# Changes to a minibinder against prefoldin subunit 1

The target is prefoldin subunit 1 from Embryophyta.

Target sequence: MGFSAIAWHKVQVQMRNKEGDKKRAYLTLEELRQLSDDTNTYKSIGRTFVLEPKSALMEEQEQKLKDSETAIASLQTSKEYLEKQMAEVENNLRELLQQDPTLTRQIMSMSV

Starting binder sequence: STRRYRATLRLLATDEEFELDVALADNEEVTATSDDGRLTATFFLVGDRATAKNITLDDEGVGFLTIERID

Backbone model:
Amino acid sequence: MGFSAIAWHKVQVQMRNKEGDKKRAYLTLEELRQLSDDTNTYKSIGRTFVLEPKSALMEEQEQKLKDSETAIASLQTSKEYLEKQMAEVENNLRELLQQDPTLTRQIMSMSV
Amino acid sequence: STRRYRATLRLLATDEEFELDVALADNEEVTATSDDGRLTATFFLVGDRATAKNITLDDEGVGFLTIERID
Repeated sequence: MGFSAIAWHKVQVQMRNKEGDKKRAYLTLEELRQLSDDTNTYKSIGRTFVLEPKSALMEEQEQKLKDSETAIASLQTSKEYLEKQMAEVENNLRELLQQDPTLTRQIMSMSV
Repeated sequence: STRRYRATLRLLATDEEFELDVALADNEEVTATSDDGRLTATFFLVGDRATAKNITLDDEGVGFLTIERID
């Protein structure tokens, strides 16, 4: 597994995490919209839940949603770059092995 | 006179609920903890309404609290 493949897997994990963040923010917003403005809404700070107006909570969740979308788009671009790098390495190796059969034999003789 | 209330904290994204029962009288502050020990809050009356402060939970998120009279 090459250096680019390790980086690719890290990007995949980060994307999955940001997709989760996005979904949580989206679901929280959907529920907040259904609450009356008279409802006592809270957010956690450490172990303590602090009263926060519904409008302020919605603004925070909208920002989290936007930030998650931006992060996913950036990670998608990084993923595409890494996939191109990996494909170029693979193609170069394939061409080298096709041009030099002794190199293929040499690689095949190496133990696991 | 003593009034009985049920307080429920609901976390929005997960729909987890945490519940307490508490008895309140005028000019009284009562600290109550859920049976599972995870939710603690201090309750008091403002007029006819029960209100809570110092809410702590072994979890995090955005939530809302409802307090309903049950007697």

All structures and effects on binding here are computed predictions of the interface, not measurements.

## The face against the target helices

The first variant changes D to K at position 15, in the binder's second strand. With the starting design as the reference, the predicted binding outcome is a gain. Binder D15 sits close to target E31, putting negative charges side by side, whereas K15 forms a salt bridge with it. Turning repulsion into attraction likely explains the gain, and this variant becomes the reference.

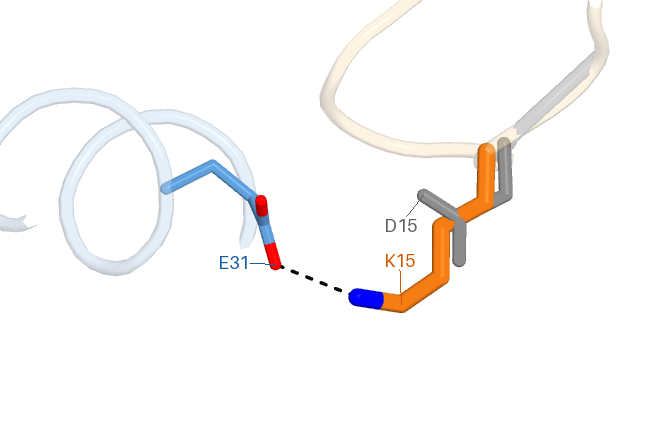
D to K at binder position 15 beside target E31, with the old side chain in gray, the new one in orange and the target in blue. The close-ups each come from a single predicted structure, whose polar contacts are dashed; some don't hold up in repeat predictions, and the text doesn't count them.

If K to G at position 15 is applied, binding is expected to drop sharply. The salt bridge with target E31 disappears, G15 finds no lasting contact, and the binder shifts on the target. Glycine also favors strands poorly, so a looser backbone may add to the cost. The reference keeps K15.

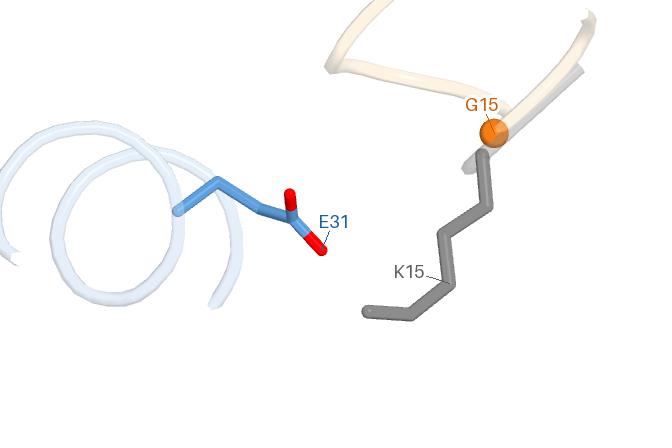
K to G at binder position 15, with target E31.

Predicted binding after V to H at position 62, in the sixth strand, is far worse than that of the reference. Binder V62 nestles against the target's helical residues T28 and L57. With histidine the binder cannot be placed reliably, so there are no new contacts to read. A larger, polar ring plausibly fits badly in this mostly nonpolar spot, and V62 stays.

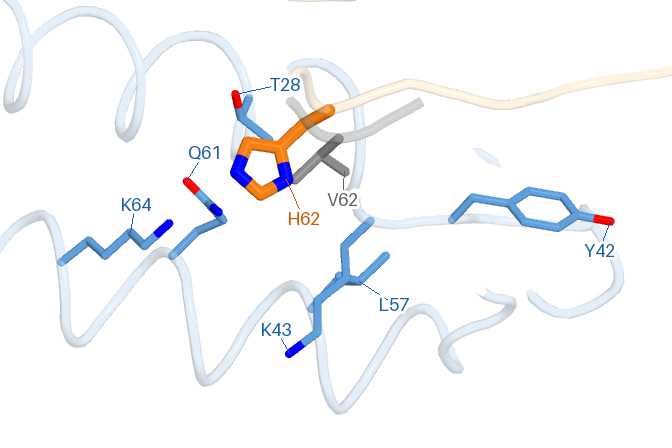
V to H at binder position 62, overlaid on the reference pose, with target T28, Y42, K43, L57, Q61 and K64.

## The paired strand and its surroundings

For G to A at position 63, also in the sixth strand, modelled affinity improves over the reference. The backbone hydrogen bond to target Y42 persists, and the new methyl group reaches target F49, although binder L9 loses its contact with that ring. Alanine probably helps by adding nonpolar contact while restraining the paired strand. A63 is carried forward with K15.

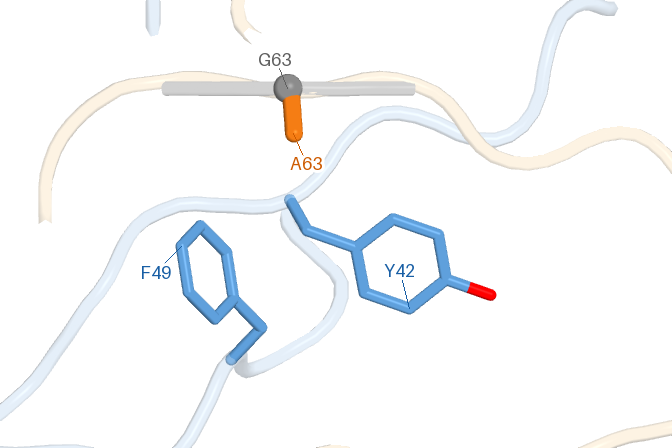
G to A at binder position 63, with target Y42 and F49.

Introducing V to M at position 62 greatly decreases predicted affinity. Methionine still meets target T28 and L57 and extends to K43 and Q61. Elsewhere, binder T56 gains contact with target T48, while binder A13 parts from target R24. As with histidine, the site seems to suit compact valine better than a larger side chain, even one that touches more of the target. The change is dropped.

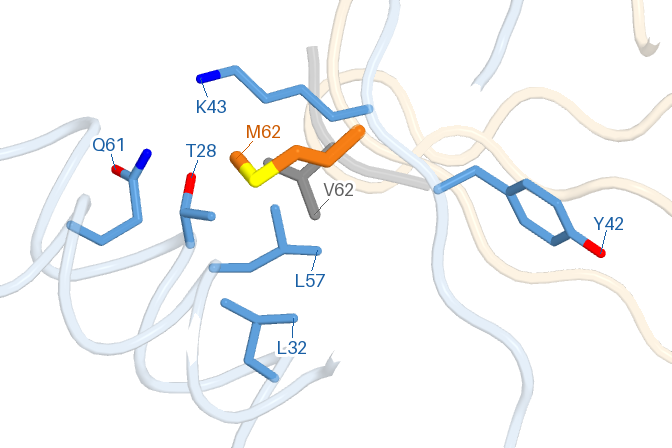
V to M at binder position 62, among target T28, L32, Y42, K43, L57 and Q61.

The computed binding outcome for F to S at position 64, further along the sixth strand, is a gain over the reference. Binder F64 lies against target L35, T39 and T41, while serine keeps only L35. The contacts alone do not explain the improvement, though removing a bulky ring may let the strands settle together more easily. The reference now carries K15, A63 and S64.

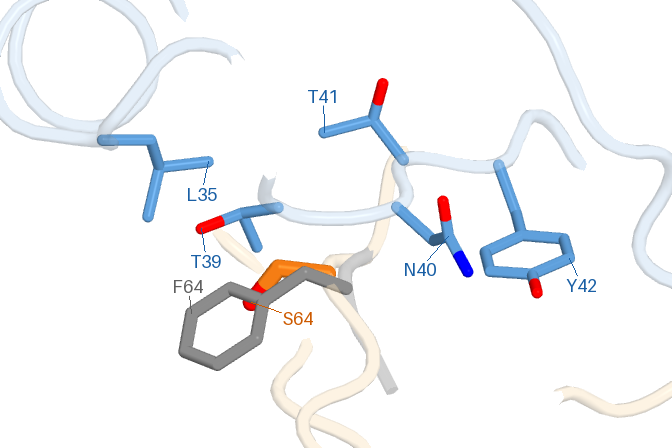
F to S at binder position 64, with target L35, T39, N40, T41 and Y42.

If A to G at position 13 is made in the loop after the first strand, predicted binding falls steeply. Binder A13 rests against target R24, and the glycine variant has no dependable docked arrangement. Loss of the methyl contact and a more flexible loop could both contribute. A13 is retained.

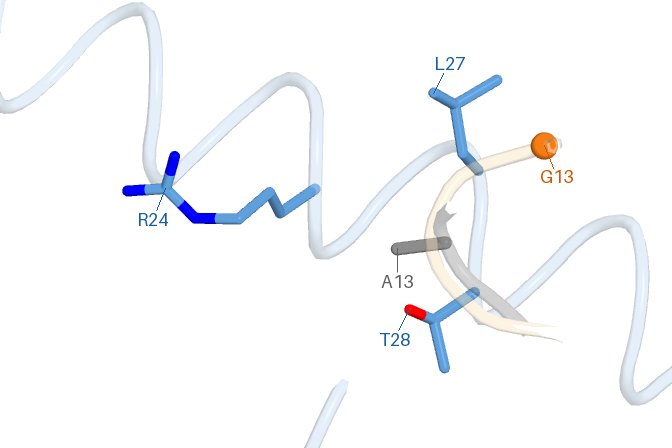
A to G at binder position 13, overlaid on the reference pose, with target R24, L27 and T28.

Modelled binding after A to G at position 63 is much worse than that of the reference. Alanine supplies a backbone bond to target Y42 and a contact with F49, and on its removal the binder's placement becomes uncertain. This restores the starting residue, now beside S64, and supports the inference that a side chain here steadies the interface. A63 stays.

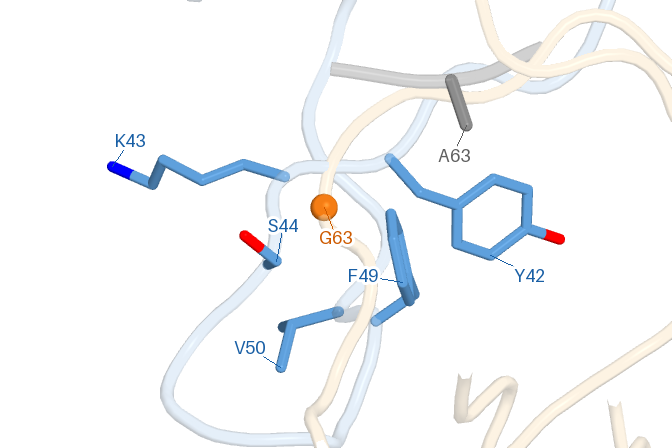
A to G at binder position 63, overlaid on the reference pose, with target Y42, K43, S44, F49 and V50.

## The binder's contact loops

For I to M at position 55, in a binder loop, predicted affinity stays at about the reference level. Both residues lie against target Y42 and F49 and form a backbone hydrogen bond with F49. A flexible hydrophobic chain apparently covers these rings as well as a branched one does. The reference keeps I55.

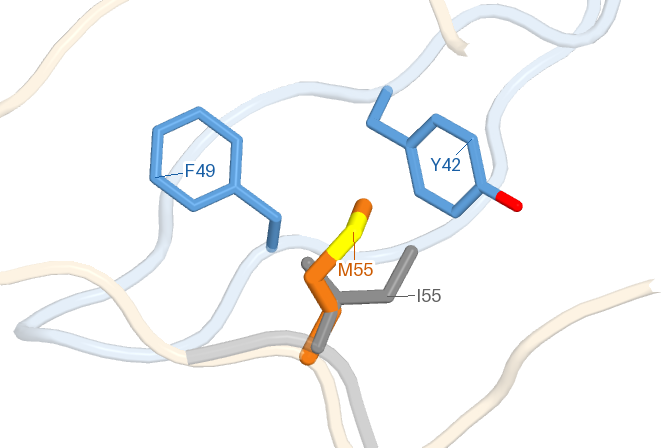
I to M at binder position 55, with target Y42 and F49.

Introducing L to E at position 57 of the binder, in the same loop, lowers computed affinity by a large margin. Leucine contacts target F49 and makes a backbone hydrogen bond with target R47. Glutamate still touches F49 but loses that bond and forms no salt bridge with R47. A charge beside the aromatic ring may be costly enough to pull the loop out of alignment. Binder L57 remains.

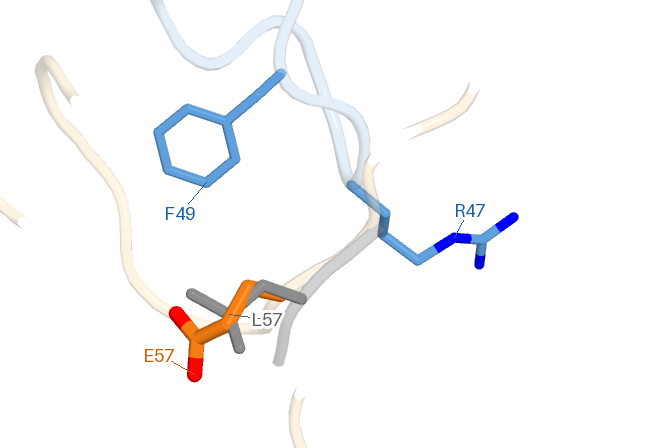
L to E at binder position 57, with target R47 and F49.

The predicted binding outcome for L to F at position 12, in the loop facing a target helix, is a wash against the reference. Leucine touches target T28, E31 and L32, and phenylalanine adds L35 and T41. There seems to be room for a ring, but the wider footprint brings no clear benefit, so L12 stays.

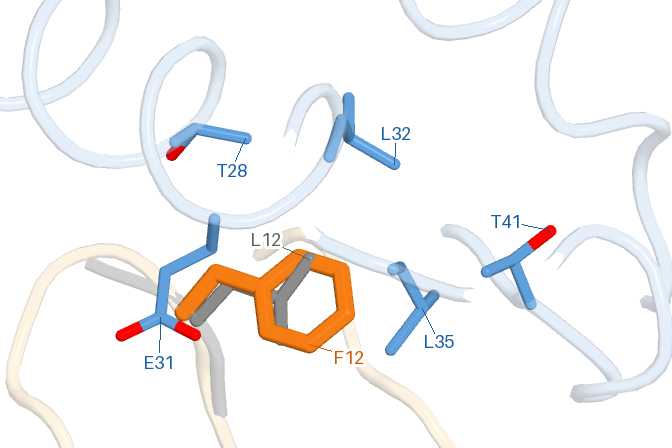
L to F at binder position 12, with target T28, E31, L32, L35 and T41.

If D to W at position 59 is applied in the loop before the sixth strand, binding is expected to stay roughly flat. Aspartate only grazes target F49. Tryptophan leans against it, but binder L11 loses its own contact with F49, so one interaction may simply replace another. The change is not kept.

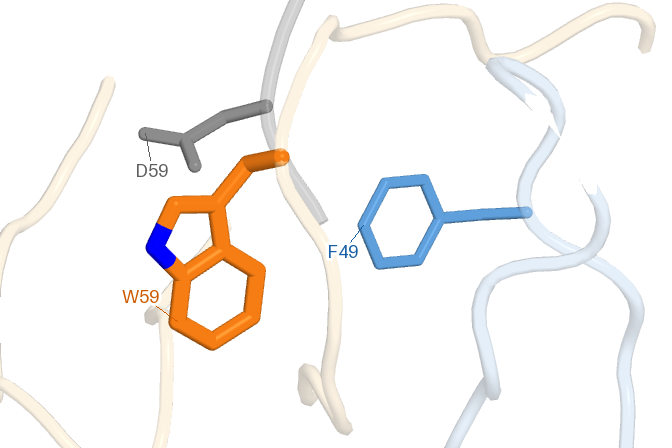
D to W at binder position 59, with target F49.

## Around the aromatic patch and the neighboring helix

Computed binding after L to Y at position 65, in the sixth strand, is worse than that of the reference. Both residues make a backbone hydrogen bond with target N40 and sit against target Y42, so the contacts leave the loss unexplained. The larger, rigid ring may be harder to accommodate. L65 is retained.

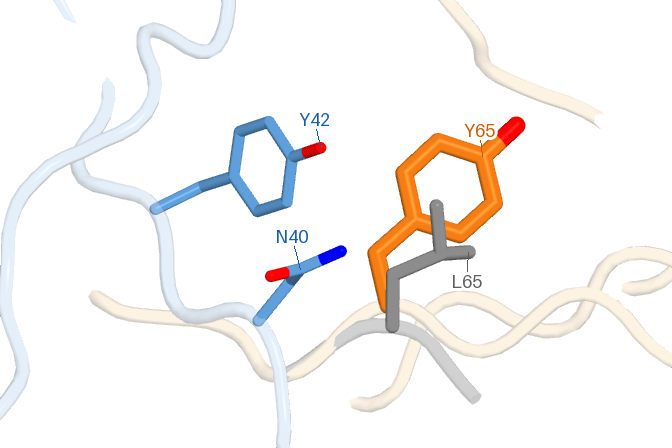
L to Y at binder position 65, with target N40 and Y42.

For L to V at position 11, in the first strand, the reference's predicted affinity is essentially retained. The shorter side chain no longer reaches target F49. Meanwhile, binder T51 gains a hydrogen bond to target N40, and the backbone of binder A52 gains one to target Y42. These may compensate, or the L11 contact may matter little. The reference keeps L11.

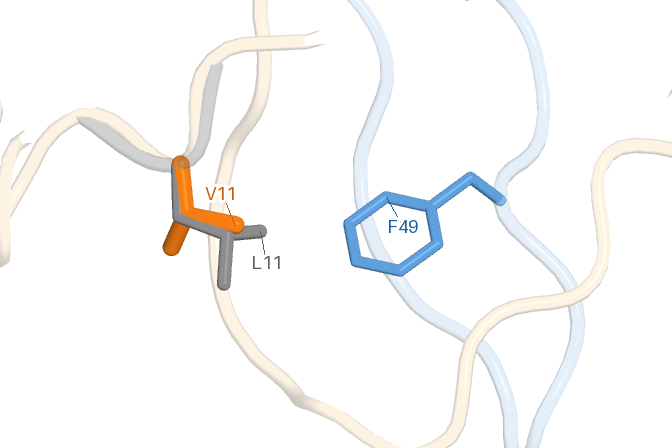
L to V at binder position 11, with target F49.

Introducing L to H at position 12 leaves modelled affinity about unchanged. Histidine keeps contact with target T28 and E31, trades L32 for L35, and hydrogen bonds to E31. Binder V62 picks up target L32, while binder K15 loses its salt bridge. The new hydrogen bond may stand in for that bridge, suggesting that E31 accepts different polar partners. L12 stays.

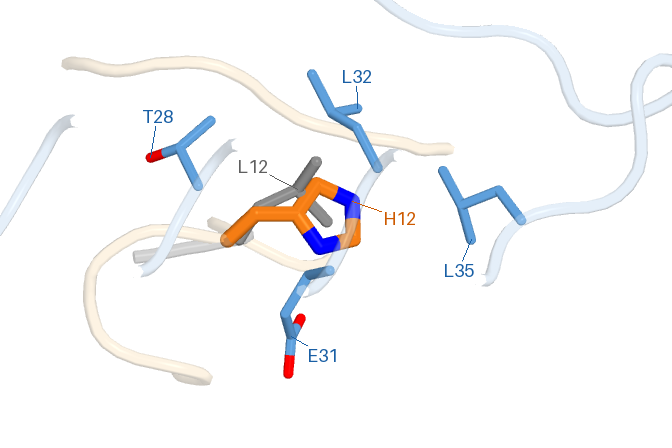
L to H at binder position 12, with target T28, E31, L32 and L35.

The expected binding outcome for L to S at position 65 is about even with the reference. Serine preserves the backbone bond to target N40 and the contact with Y42, and adds a hydrogen bond to Y42. Binder L9 also comes against that ring. These additions may offset the lost hydrophobic bulk, and they fit the idea that tyrosine's difficulty is size. L65 remains.

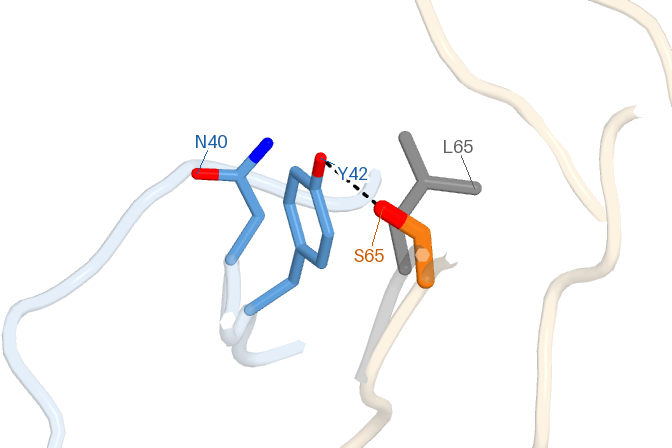
L to S at binder position 65, with target N40 and Y42.

If T to S at position 14 is applied, predicted binding holds about level. Neither residue in this binder loop makes a persistent contact with the target, which is probably why removing a methyl group matters so little. The reference keeps T14.

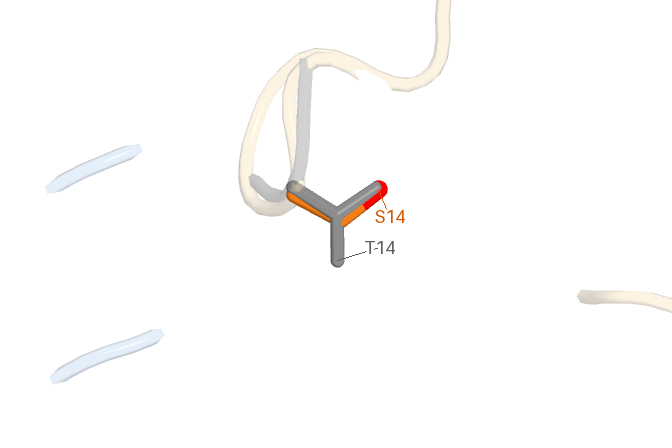
T to S at binder position 14, with no target residue near enough to be drawn.

Modelled binding after A to L at position 63 is on par with that of the reference. Leucine keeps the backbone bond to target Y42 and the contact with F49. Hydrogen bonds also appear from binder T51 to target N40 and from the backbone of binder A52 to target Y42. Alanine seems already to supply the advantage over glycine, and it is retained.

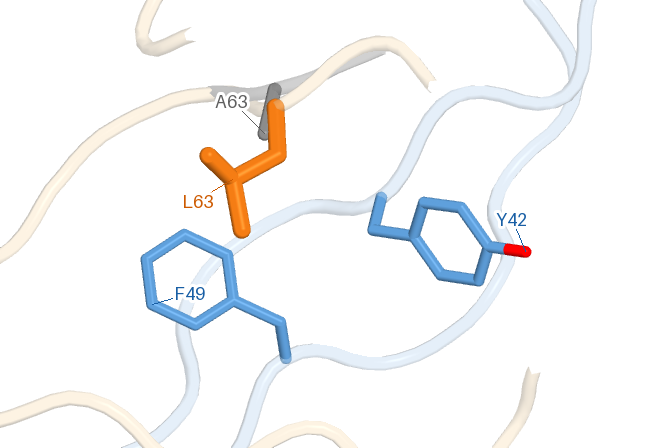
A to L at binder position 63, with target Y42 and F49.

## The whole interface

The best design combines D to K at position 15, G to A at position 63 and F to S at position 64. Its predicted binding is far better than that of the start, and its interface is modelled with confidence.

Final binder sequence: STRRYRATLRLLATKEEFELDVALADNEEVTATSDDGRLTATFFLVGDRATAKNITLDDEGVASLTIERID

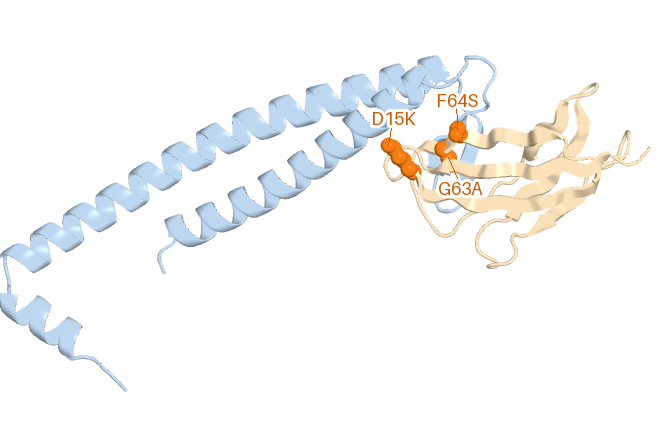
The final complex, with the target in pale blue, the binder in pale orange and the side chains that differ from the start as orange spheres.

The predictions favor a binder that pairs its backbone with the target's strands and adjoining loops. Binder G61, A63 and L65 bond to target S44, Y42 and N40, while binder I55 and L57 bond to target F49 and R47. Around target Y42 and F49, they favor nonpolar side chains on the binder: isoleucine or methionine at 55, leucine at 57, and alanine or leucine at 63.

Toward the target helices, the preferred binder residues are compact valine at 62, alanine at 13 and lysine at 15, which joins binder R10 in salt bridging to target E31. Small serine is favored over phenylalanine at 64, and either leucine or serine serves at 65. Binder positions 11, 12, 14 and 59 tolerate the changes tried without a clear gain.

The predictions argue against glycine at binder positions 13, 15 and 63, negative charge at 15 and 57, larger side chains at 62, and aromatic bulk at 64 and 65. Matching size and charge to each site while preserving the backbone pairing appears to matter more than touching additional target residues.